# A nanobody against an enterobacterial DUF4280 protein

The target is a DUF4280 domain-containing protein from Enterobacteriaceae.

Target sequence: MSCPVVCAGATLKCLGGIALSELIVLPEQRVFIGERPVASIMAHIPEVNIPSFSLCHSPRNPEFIAATAAAFGIPTPVRCTPVTPVPWLPEKPDVLIGMTPILTRTAKLECLWGTISIVESEQYTVVC

Starting nanobody, numbered sequentially like the target: EVQLVESGGGLVQAGGSLRLSCVASGITLSNYATAWYRQPPGNERDWVATIYRDSTVYADSVKGRFTVSRDNAKNTLYLQMNSLEPEDTATYYCWDNRRNIWGQGTLVTVSS

The two are predicted to dock like this:
């Protein structure tokens, strides 16, 4: 049974962000399939698991709206500070590592300012 | 083989400053998320700071006093610690996210 799980270091993309980011899995959050450290849906803590996407230009971000207005309508991206209060939403919530759903490459993470997804990279996914 | 080697620890008076170094081999630091952790005597490791590309994040207990930087040419991560307090006494470790690799640590002792 294949189970495409995501490893530490997987590339993240935010629709409102100007740059990609990298999934950080804390030492205490790590579970291993063989020697591969894999992630669960609990790796969602802003700035701890989900580093900044550099700058944000999301139309939902009130700081971006204000900065753009102050620049007379010239889009003025602001510092990205992810706001991700709930865990990743897996497409396969019944596939577990221990008691916690695994993080699959198709999972989505909701930031207040936009949706975060995992960019496909075979280096950072494994079949369990 | 991936290795992280910390140095620069020592004894310092409260209010003083110290700069730690973490030299990496087997990985290129500019490509990976790396972090500083510390372990106070008799306690668990606590996160201190993370650097990824141009982004740095700090634990509340060290914000404004500690600065993380990276020298890509030397493949070296730095932790500049200012306004040190006795509570900063710990063994400091650098850590690599992708491979869960730890250095062996460098001891910082802050005396009052």
């Amino acid at each position: 049974m294949s189970c495409p799980v995501v490893c530490a270091g997987a590339t993240l993309k935010c629709l409102g962000g100007i740059a990609l980011s990298e999934l950080i899995v804390l030492p205490e959050q790590r579970v291993f399939i063989g020697e591969r450290p894999v992630a669960s849906i609990m790796a969602h803590i802003p700035e701890v698991n989900i580093p900044s996407f550099s700058l944000c230009h999301s139309p939902r971000n009130p700081e971006f709206i204000a900065a753009t207005a102050a620049a007379f309508g010239i889009p003025t991206p602001v510092r990205c500070t992810p706001v991700t209060p709930v865990p990743w939403l897996p497409e396969k919530p019944d596939v577990l590592i221990g008691m916690t759903p695994i993080l699959t490459r198709t999972a989505k993470l909701e930031c207040l300012w936009g949706t975060i997804s995992i960019v496909e990279s075979e280096q950072y996914t494994v079949v369990c | 083989e991936v290795q992280l080697v910390e140095s620069g620890g020592g004894l310092v008076q409260a209010g003083g400053s110290l700069r730690l170094s973490c030299v990496a081999s087997g990985i290129t630091l500019s490509n990976y998320a790396t972090a500083w952790y510390r372990q106070p005597p008799g306690n668990e490791r606590d996160w201190v700071a993370t650097i990824y590309r141009d982004s740095t994040v700090y634990a509340d207990s060290v914000k404004g006093r500690f600065t993380v930087s990276r020298d890509n040419a030397k493949n070296t991560l730095y932790l500049q610690m200012n306004s040190l307090e006795p509570e900063d006494t710990a063994t400091y470790y650098c850590w690599d996210n992708r491979r869960n690799i730890w250095g062996q640590g460098t001891l910082v002792t802050v005396s009052s």

All structures and binding effects here come from computation, and none has been tested by experiment.

## The CDR loops around target Glu22 and Ile24

What happens when the binder takes Ala33Gly in CDR1 and Asn100Thr in CDR3? Predicted affinity falls. In the starting design, our first incumbent, Ala33 rests on target Ile24 and hydrogen-bonds through its backbone to Glu22, while Asn100 lies against target Arg30. The mutant cannot be placed reliably. Glycine removes a methyl group and may loosen the loop, but either replacement could be responsible.

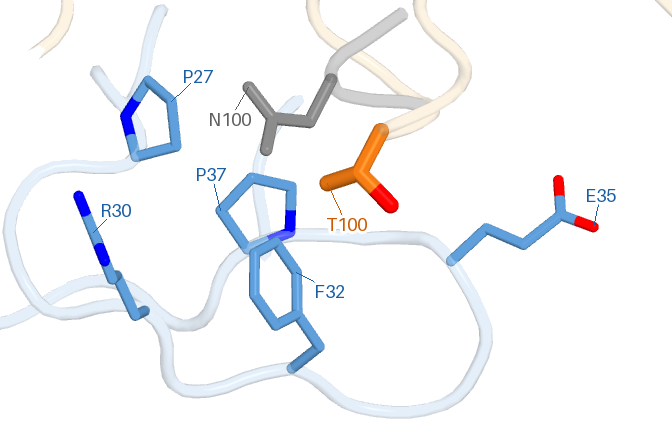
Asn100Thr near target Pro27, Arg30 and Phe32, with the old side chain gray, the new one orange and target residues blue. Each close-up shows one of several predicted models, with close polar atoms joined by dashes; the description keeps to bonds found in a majority of the models.

How does the binder fare with Tyr52Leu in CDR2 and Asn97Ser in CDR3? This pair is expected to hurt badly. Tyr52 covers target Ser21, Glu22 and Pro51. Asn97 hydrogen-bonds to target Glu22 and Arg30 and to the backbone of Leu23 and Val25, and it touches Ile24. Serine's short hydroxyl probably cannot stand in for an amide that both donates and accepts bonds, although no dependable pose emerges to show this.

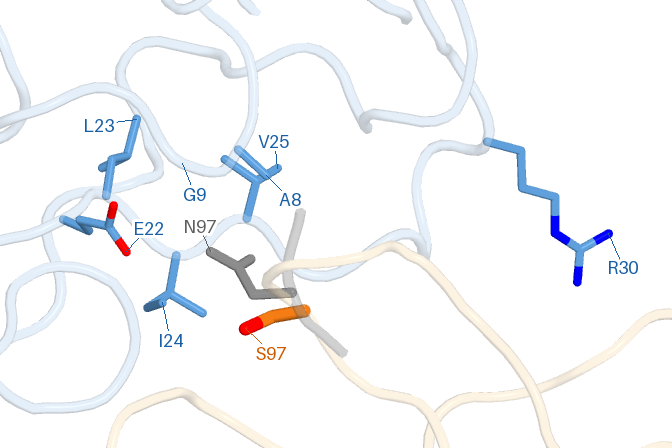
Asn97Ser with target Glu22, Leu23, Ile24, Val25 and Arg30.

What about Ser55Trp in CDR2 together with Arg98Phe in CDR3? Predicted affinity drops. Ser55 only grazes target Ser52, whereas tryptophan spreads over Glu47, Pro51 and Ser52. Phenylalanine keeps the contact Arg98 makes with target Gly9 and adds Tyr124, but gives up a salt bridge to Glu22. The mutant touches more of the target without any predicted benefit, and the contacts do not reveal which replacement is costly.

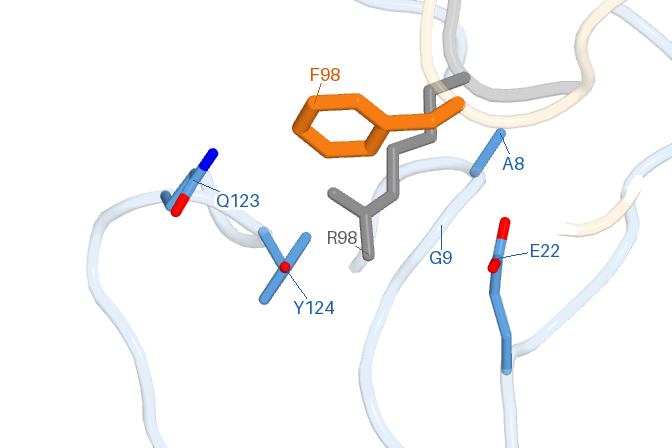
Arg98Phe with target Gly9, Glu22 and Tyr124.

Suppose CDR2 takes both Tyr52Phe and Arg53Ser: what follows? Predicted affinity is essentially unchanged, and the incumbent stays. Phenylalanine covers the same target residues as tyrosine, Ser21, Glu22 and Pro51. Ser53 loses arginine's hydrogen bond to the backbone of target Leu20 and makes no lasting contact. Unless two effects cancel, neither that bond nor the tyrosine hydroxyl contributes much.

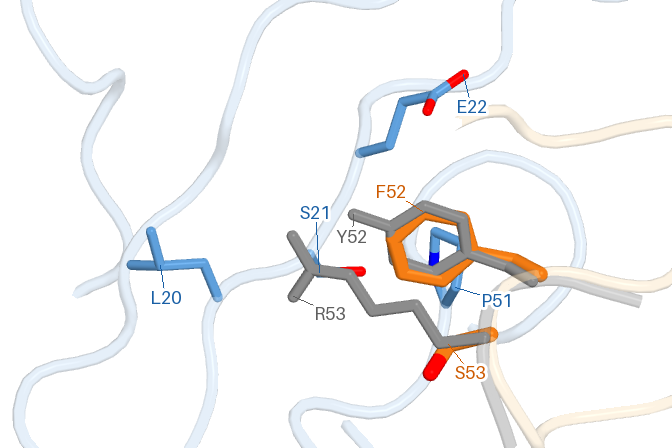
Tyr52Phe and Arg53Ser beside target Leu20, Ser21, Glu22 and Pro51.

Where do Ser55Leu and Asn97Tyr take the design? Predicted affinity falls steeply, and the mutant has no trustworthy placement. Ser55 has little contact to lose, while Asn97 sits close against the target's main chain. A bulky ring is unlikely to reproduce the bonds of a small amide there, which makes position 97 the stronger suspect.

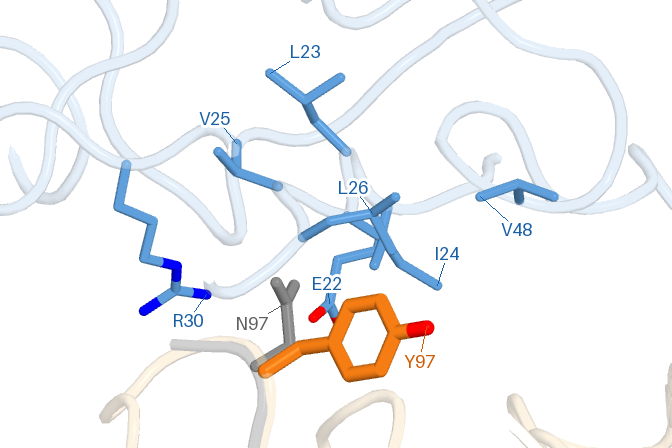
Asn97Tyr, laid onto the earlier design's pose, with target residues Glu22 through Leu26 and Arg30.

What is the effect of Val57Lys in CDR2 with Trp95Val in CDR3? They are expected to hurt a great deal. Val57 leans on target Glu47, and Trp95 lays its broad ring against target Ile24, Pro27 and Arg30. A lysine near a glutamate looks attractive, but the model finds no convincing complex. One plausible reason is that valine is too small to cover the surface that tryptophan does.

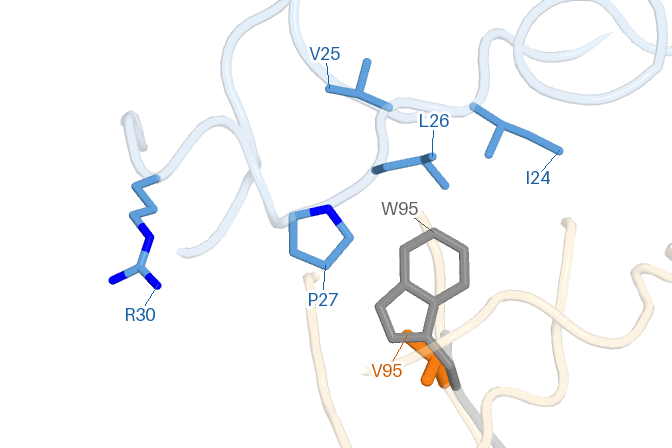
Trp95Val with target Ile24, Val25, Leu26, Pro27 and Arg30.

And if Tyr32Lys in CDR1 is paired with Arg98Gln in CDR3? Predicted affinity rises, and this mutant becomes the incumbent. Tyr32 only brushes target Glu22, and lysine brushes both Glu22 and Tyr124. Gln98 stays on target Gly9 without arginine's salt bridge to Glu22, so that bridge appears dispensable. Moving a positive charge from CDR3 to CDR1 may suit this region, but the contacts neither explain the gain nor assign it to one replacement.

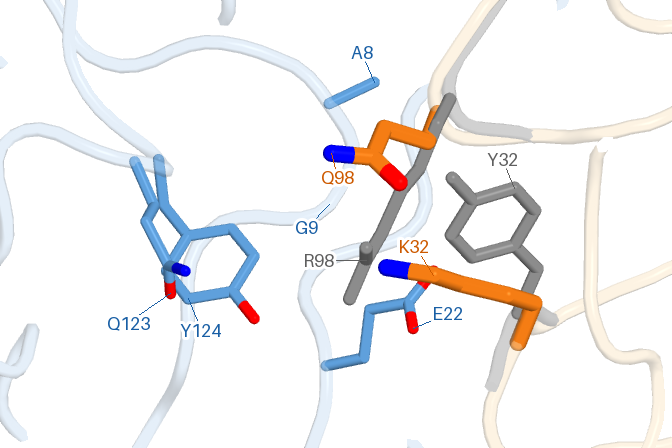
Arg98Gln and Tyr32Lys with target Gly9, Glu22 and Tyr124.

## CDR3 and the target stretch from Leu23 to Pro27

With Lys32 and Gln98 in place, what do Val57Ile and Asn97Gln do? Predicted affinity falls sharply. Each adds just one carbon, yet the binder shifts on the target. Ile57 meets target Val48 instead of Glu47. Gln97 keeps hydrogen bonds to target Glu22 and the Leu23 backbone and reaches Ala8, Gly9 and Arg36, but loses Val25 and Ile24.

The movement spreads: binder Ala33 leaves target Ile24, and Trp95 leaves both Ile24 and Pro27. New salt bridges from framework Glu44 and Asp46 to target Arg30 apparently do not compensate.

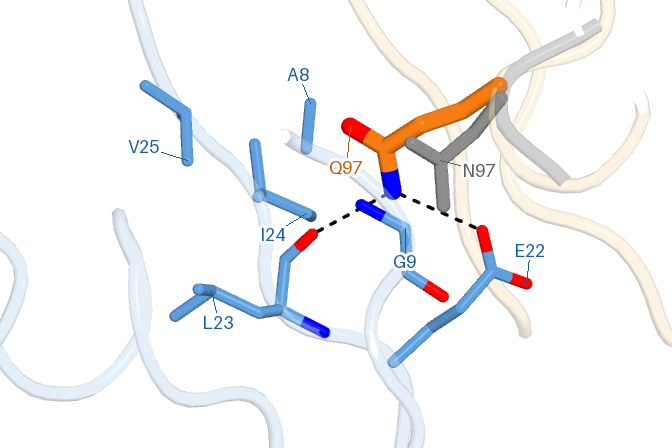
Asn97Gln, with the old binder laid onto the new pose, near target Ala8, Gly9 and Glu22 through Val25.

Does the picture change when Asn97Gln comes with Ser55Val? This mutant, too, is expected to hurt severely, and no clear binding arrangement appears. Ser55 is only at the fringe of the interface, near target Ser52. Since glutamine is common to both mutants, its extra length beside target Leu23 and Val25 is the likelier problem.

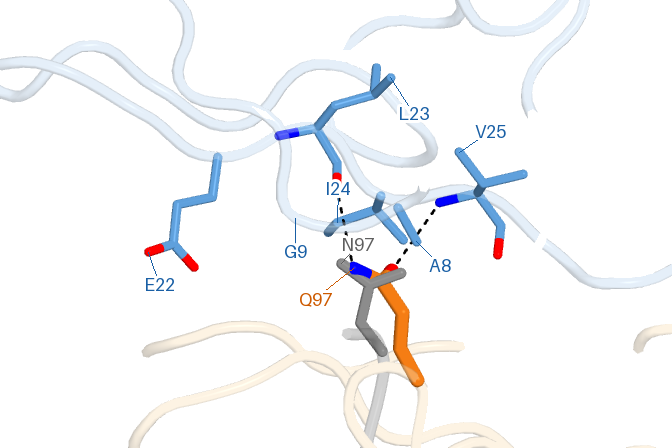
Asn97Gln with target Ala8, Gly9 and Glu22 through Val25.

What comes of Asn97Asp and Asn100Thr, both in CDR3? A large fall in predicted affinity, with no reliable pose. Aspartate matches asparagine in size, but its side chain cannot donate hydrogen bonds, and it would bring a negative charge near target Glu22. That is a reasonable explanation, although threonine may also disturb the contact between Asn100 and target Arg30.

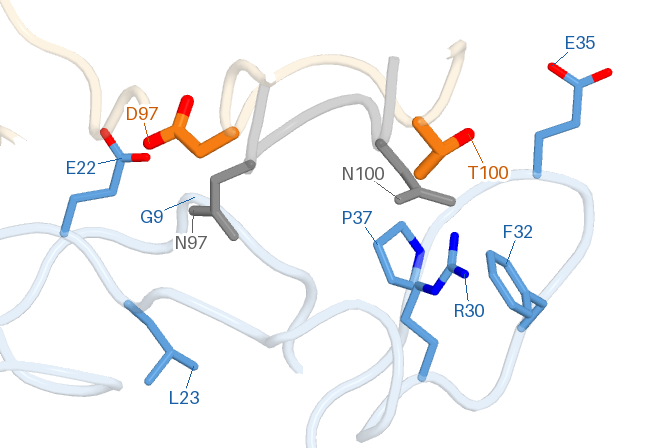
Asn97Asp and Asn100Thr, laid onto the earlier design's pose, with target Glu22, Leu23, Arg30 and Phe32.

How do two lysines, Tyr52Lys and Asn97Lys, perform? They are expected to hurt greatly. Both original residues contact target Glu22, so positive charges might seem well placed, but the mutant cannot be positioned with confidence. Lysine is long and cannot accept a hydrogen bond with its side chain, so it probably fails to replace Asn97 along the target backbone. The share due to Lys52 is unknown.

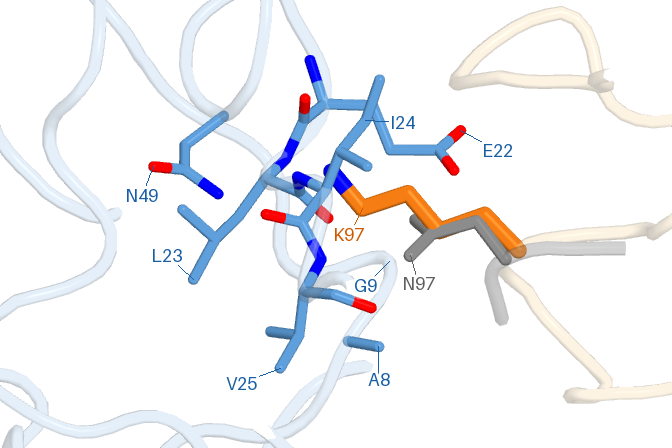
Asn97Lys, laid onto the earlier design's pose, with target Glu22 through Val25 and Asn49.

What should we expect from Tyr52Phe with Trp95Arg? Predicted affinity plunges, and the pose becomes uncertain. Phe52 has already appeared in a neutral mutant, covering the same target residues as tyrosine, so suspicion falls on Arg95. In the incumbent, Trp95 lies on target Ile24, Val25 and Pro27, a nonpolar patch that would presumably be a poor home for a flexible, charged side chain.

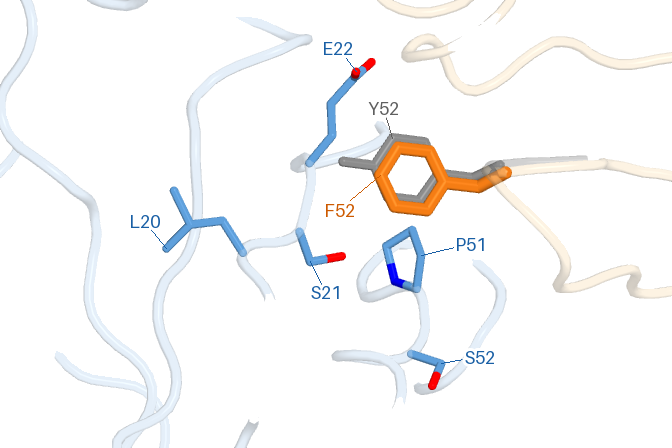
Tyr52Phe, laid onto the earlier design's pose, with target Ser21, Glu22, Pro51 and Ser52.

How about Thr50Ser in CDR2 and Asn100Arg in CDR3? These are expected to hurt substantially, and the modeled complex is too uncertain to read. Thr50 makes only a glancing contact with target Ile24. Asn100 lies against target Arg30, where a second arginine could bring crowding and repulsion, though a contribution from Ser50 cannot be excluded.

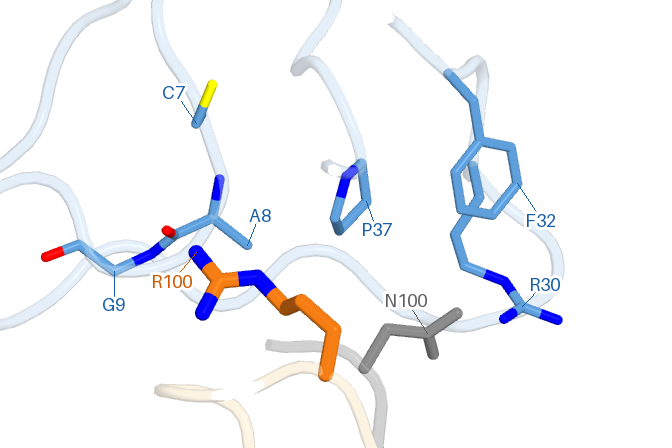
Asn100Arg, laid onto the earlier design's pose, with target Arg30, Phe32 and Pro37.

What do the CDR3 replacements Trp95Phe and Arg99Tyr bring? Predicted affinity declines steeply, again without a credible pose. Arg99 has no persistent target contact in this incumbent, while Trp95 spans target Ile24, Val25 and Pro27. Aromatic character alone may be insufficient, with the patch needing tryptophan's larger ring system. Tyr99 could also alter the loop, so this remains an inference.

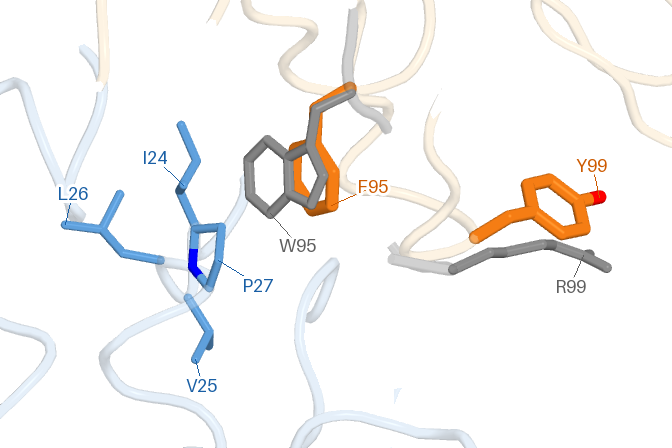
Trp95Phe and Arg99Tyr, laid onto the earlier design's pose, with target Ile24 through Pro27.

## CDR2 near target Glu47 and Pro51, and the neighboring loops

What happens when CDR2 takes Tyr52Ser and Val57Asn? The pair is expected to help, and it is carried forward with Lys32 and Gln98 as the new incumbent. Ser52 keeps target Pro51 but lets go of Ser21 and Glu22. Where valine simply leans on target Glu47, Asn57 hydrogen-bonds to its backbone.

Elsewhere, binder Ala33 now packs against target Glu22, and Arg99 forms a salt bridge with target Glu35. Gln98 loses target Gly9, and Asn100 loses Arg30. Smaller or more polar CDR2 side chains may let the binder settle better, but neither replacement can claim the gain alone.

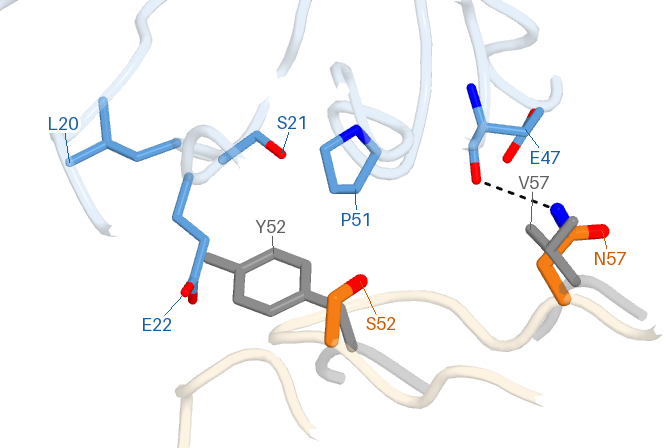
Tyr52Ser and Val57Asn with target Ser21, Glu22, Glu47 and Pro51.

On this incumbent, what do Asn57Ile and Asn97Gln produce? Predicted affinity falls a long way. Isoleucine cannot make the side-chain hydrogen bond to the backbone of target Glu47 and touches Val48 instead. Gln97 keeps its bond to target Leu23 but trades Ile24 and Val25 for Ala8, Gly9 and Arg36. The binder shifts, taking Trp95 off target Ile24, Val25 and Pro27. Framework Trp47 picks up target Leu26 and Pro27, seemingly a poor exchange.

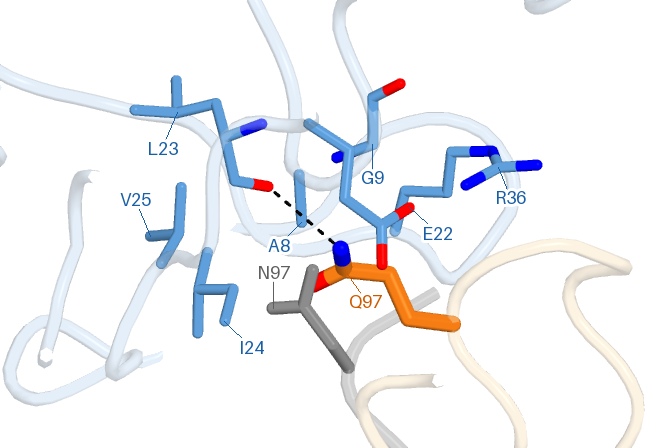
Asn97Gln with target Ala8, Gly9, Glu22 through Val25 and Arg36.

What if Ser52Tyr restores the original residue alongside Asn97Gln? This is expected to hurt, though less severely. Tyr52 regains target Ser21 and Glu22. Gln97 holds both backbone bonds, to target Leu23 and Val25, and adds bonds to Glu22 and Arg30. Even so, the binder moves: Trp95 loses target Ile24 and Val25, and Ala33 no longer packs on Glu22. The longer amide may make its bonds at the expense of its neighbors' fit.

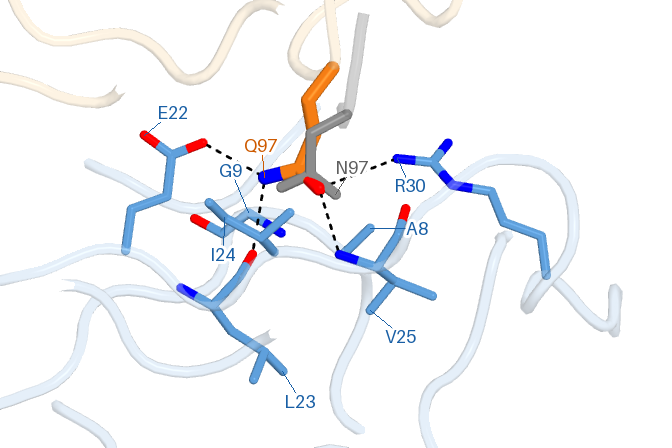
Asn97Gln with target Ala8, Glu22 through Val25 and Arg30.

And how does Asn31Asp in CDR1 combine with Asn97Gln? Predicted affinity drops heavily. Position 31 only skims target Glu22 with either residue, although aspartate brings a like charge near it. Gln97 again bonds to target Glu22, Arg30 and the backbone of Leu23 and Val25. However, Ala33 loses its packing on target Glu22 and Ile24, and binder Ser52 exchanges target Pro51 for a hydrogen bond to Glu22. Here too, additional hydrogen bonds seem not to make up for lost packing.

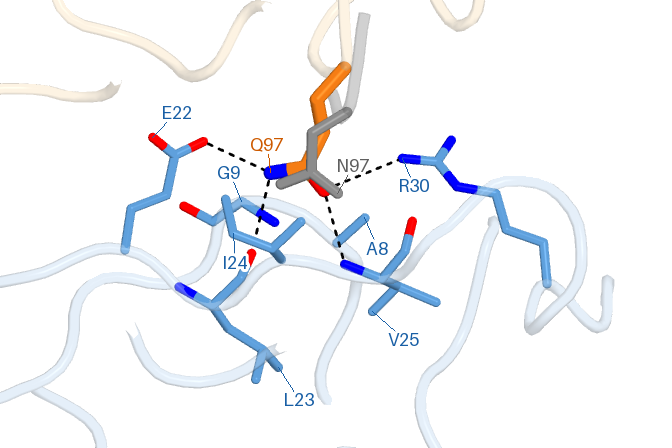
Asn97Gln among target Ala8, Gly9, Glu22 through Val25 and Arg30.

## The interface as a whole

The best design carries Tyr32Lys, Tyr52Ser, Val57Asn and Arg98Gln. Its predicted affinity is far above that of the starting nanobody, and its modeled interface is moderately confident.

Its sequence is: EVQLVESGGGLVQAGGSLRLSCVASGITLSNKATAWYRQPPGNERDWVATISRDSTNYADSVKGRFTVSRDNAKNTLYLQMNSLEPEDTATYYCWDNQRNIWGQGTLVTVSS

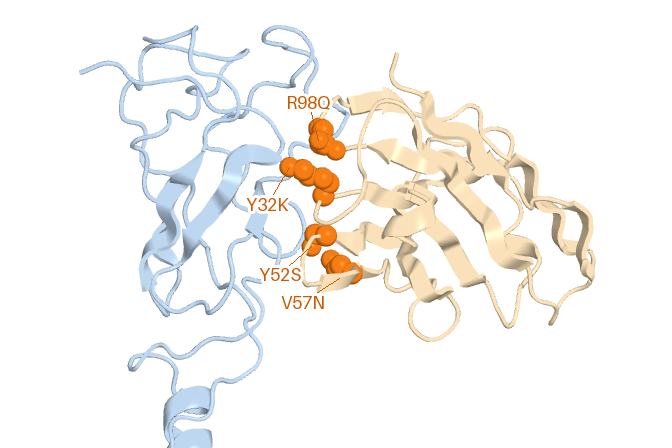
The whole final complex, with the target pale blue, the binder pale orange and side chains that differ from the start as orange spheres.

What, then, does this target want? The predictions favor a close fit along its stretch from Glu22 to Pro27. At binder position 97 they favor asparagine, a short, neutral amide that bonds to the backbone of target Leu23 and Val25. At 95 they favor tryptophan, covering target Ile24, Val25 and Pro27. Every mutant altering either position is predicted to bind less well, although each also carries a second replacement.

Around this core, the small Ala33 fits against target Glu22 and Ile24, and framework Tyr37 and Trp102 flank target Pro27. In the best design, Asn100 bonds to the backbone of target Pro27 and Gln29 and touches Phe32. Arg99 pairs with target Glu35, despite lying near the like-charged Arg36. The supported changes come in pairs: Lys32 with a neutral Gln98, and a small Ser52 by target Pro51 with an Asn57 that bonds to the Glu47 backbone.

The predictions argue against lengthening, shrinking or charging position 97, against a smaller or charged residue at 95, and more tentatively against threonine or arginine at 100. They also discourage adding bulk or extra polar contacts at the cost of the binder's packing on target Ile24, Val25 and Pro27.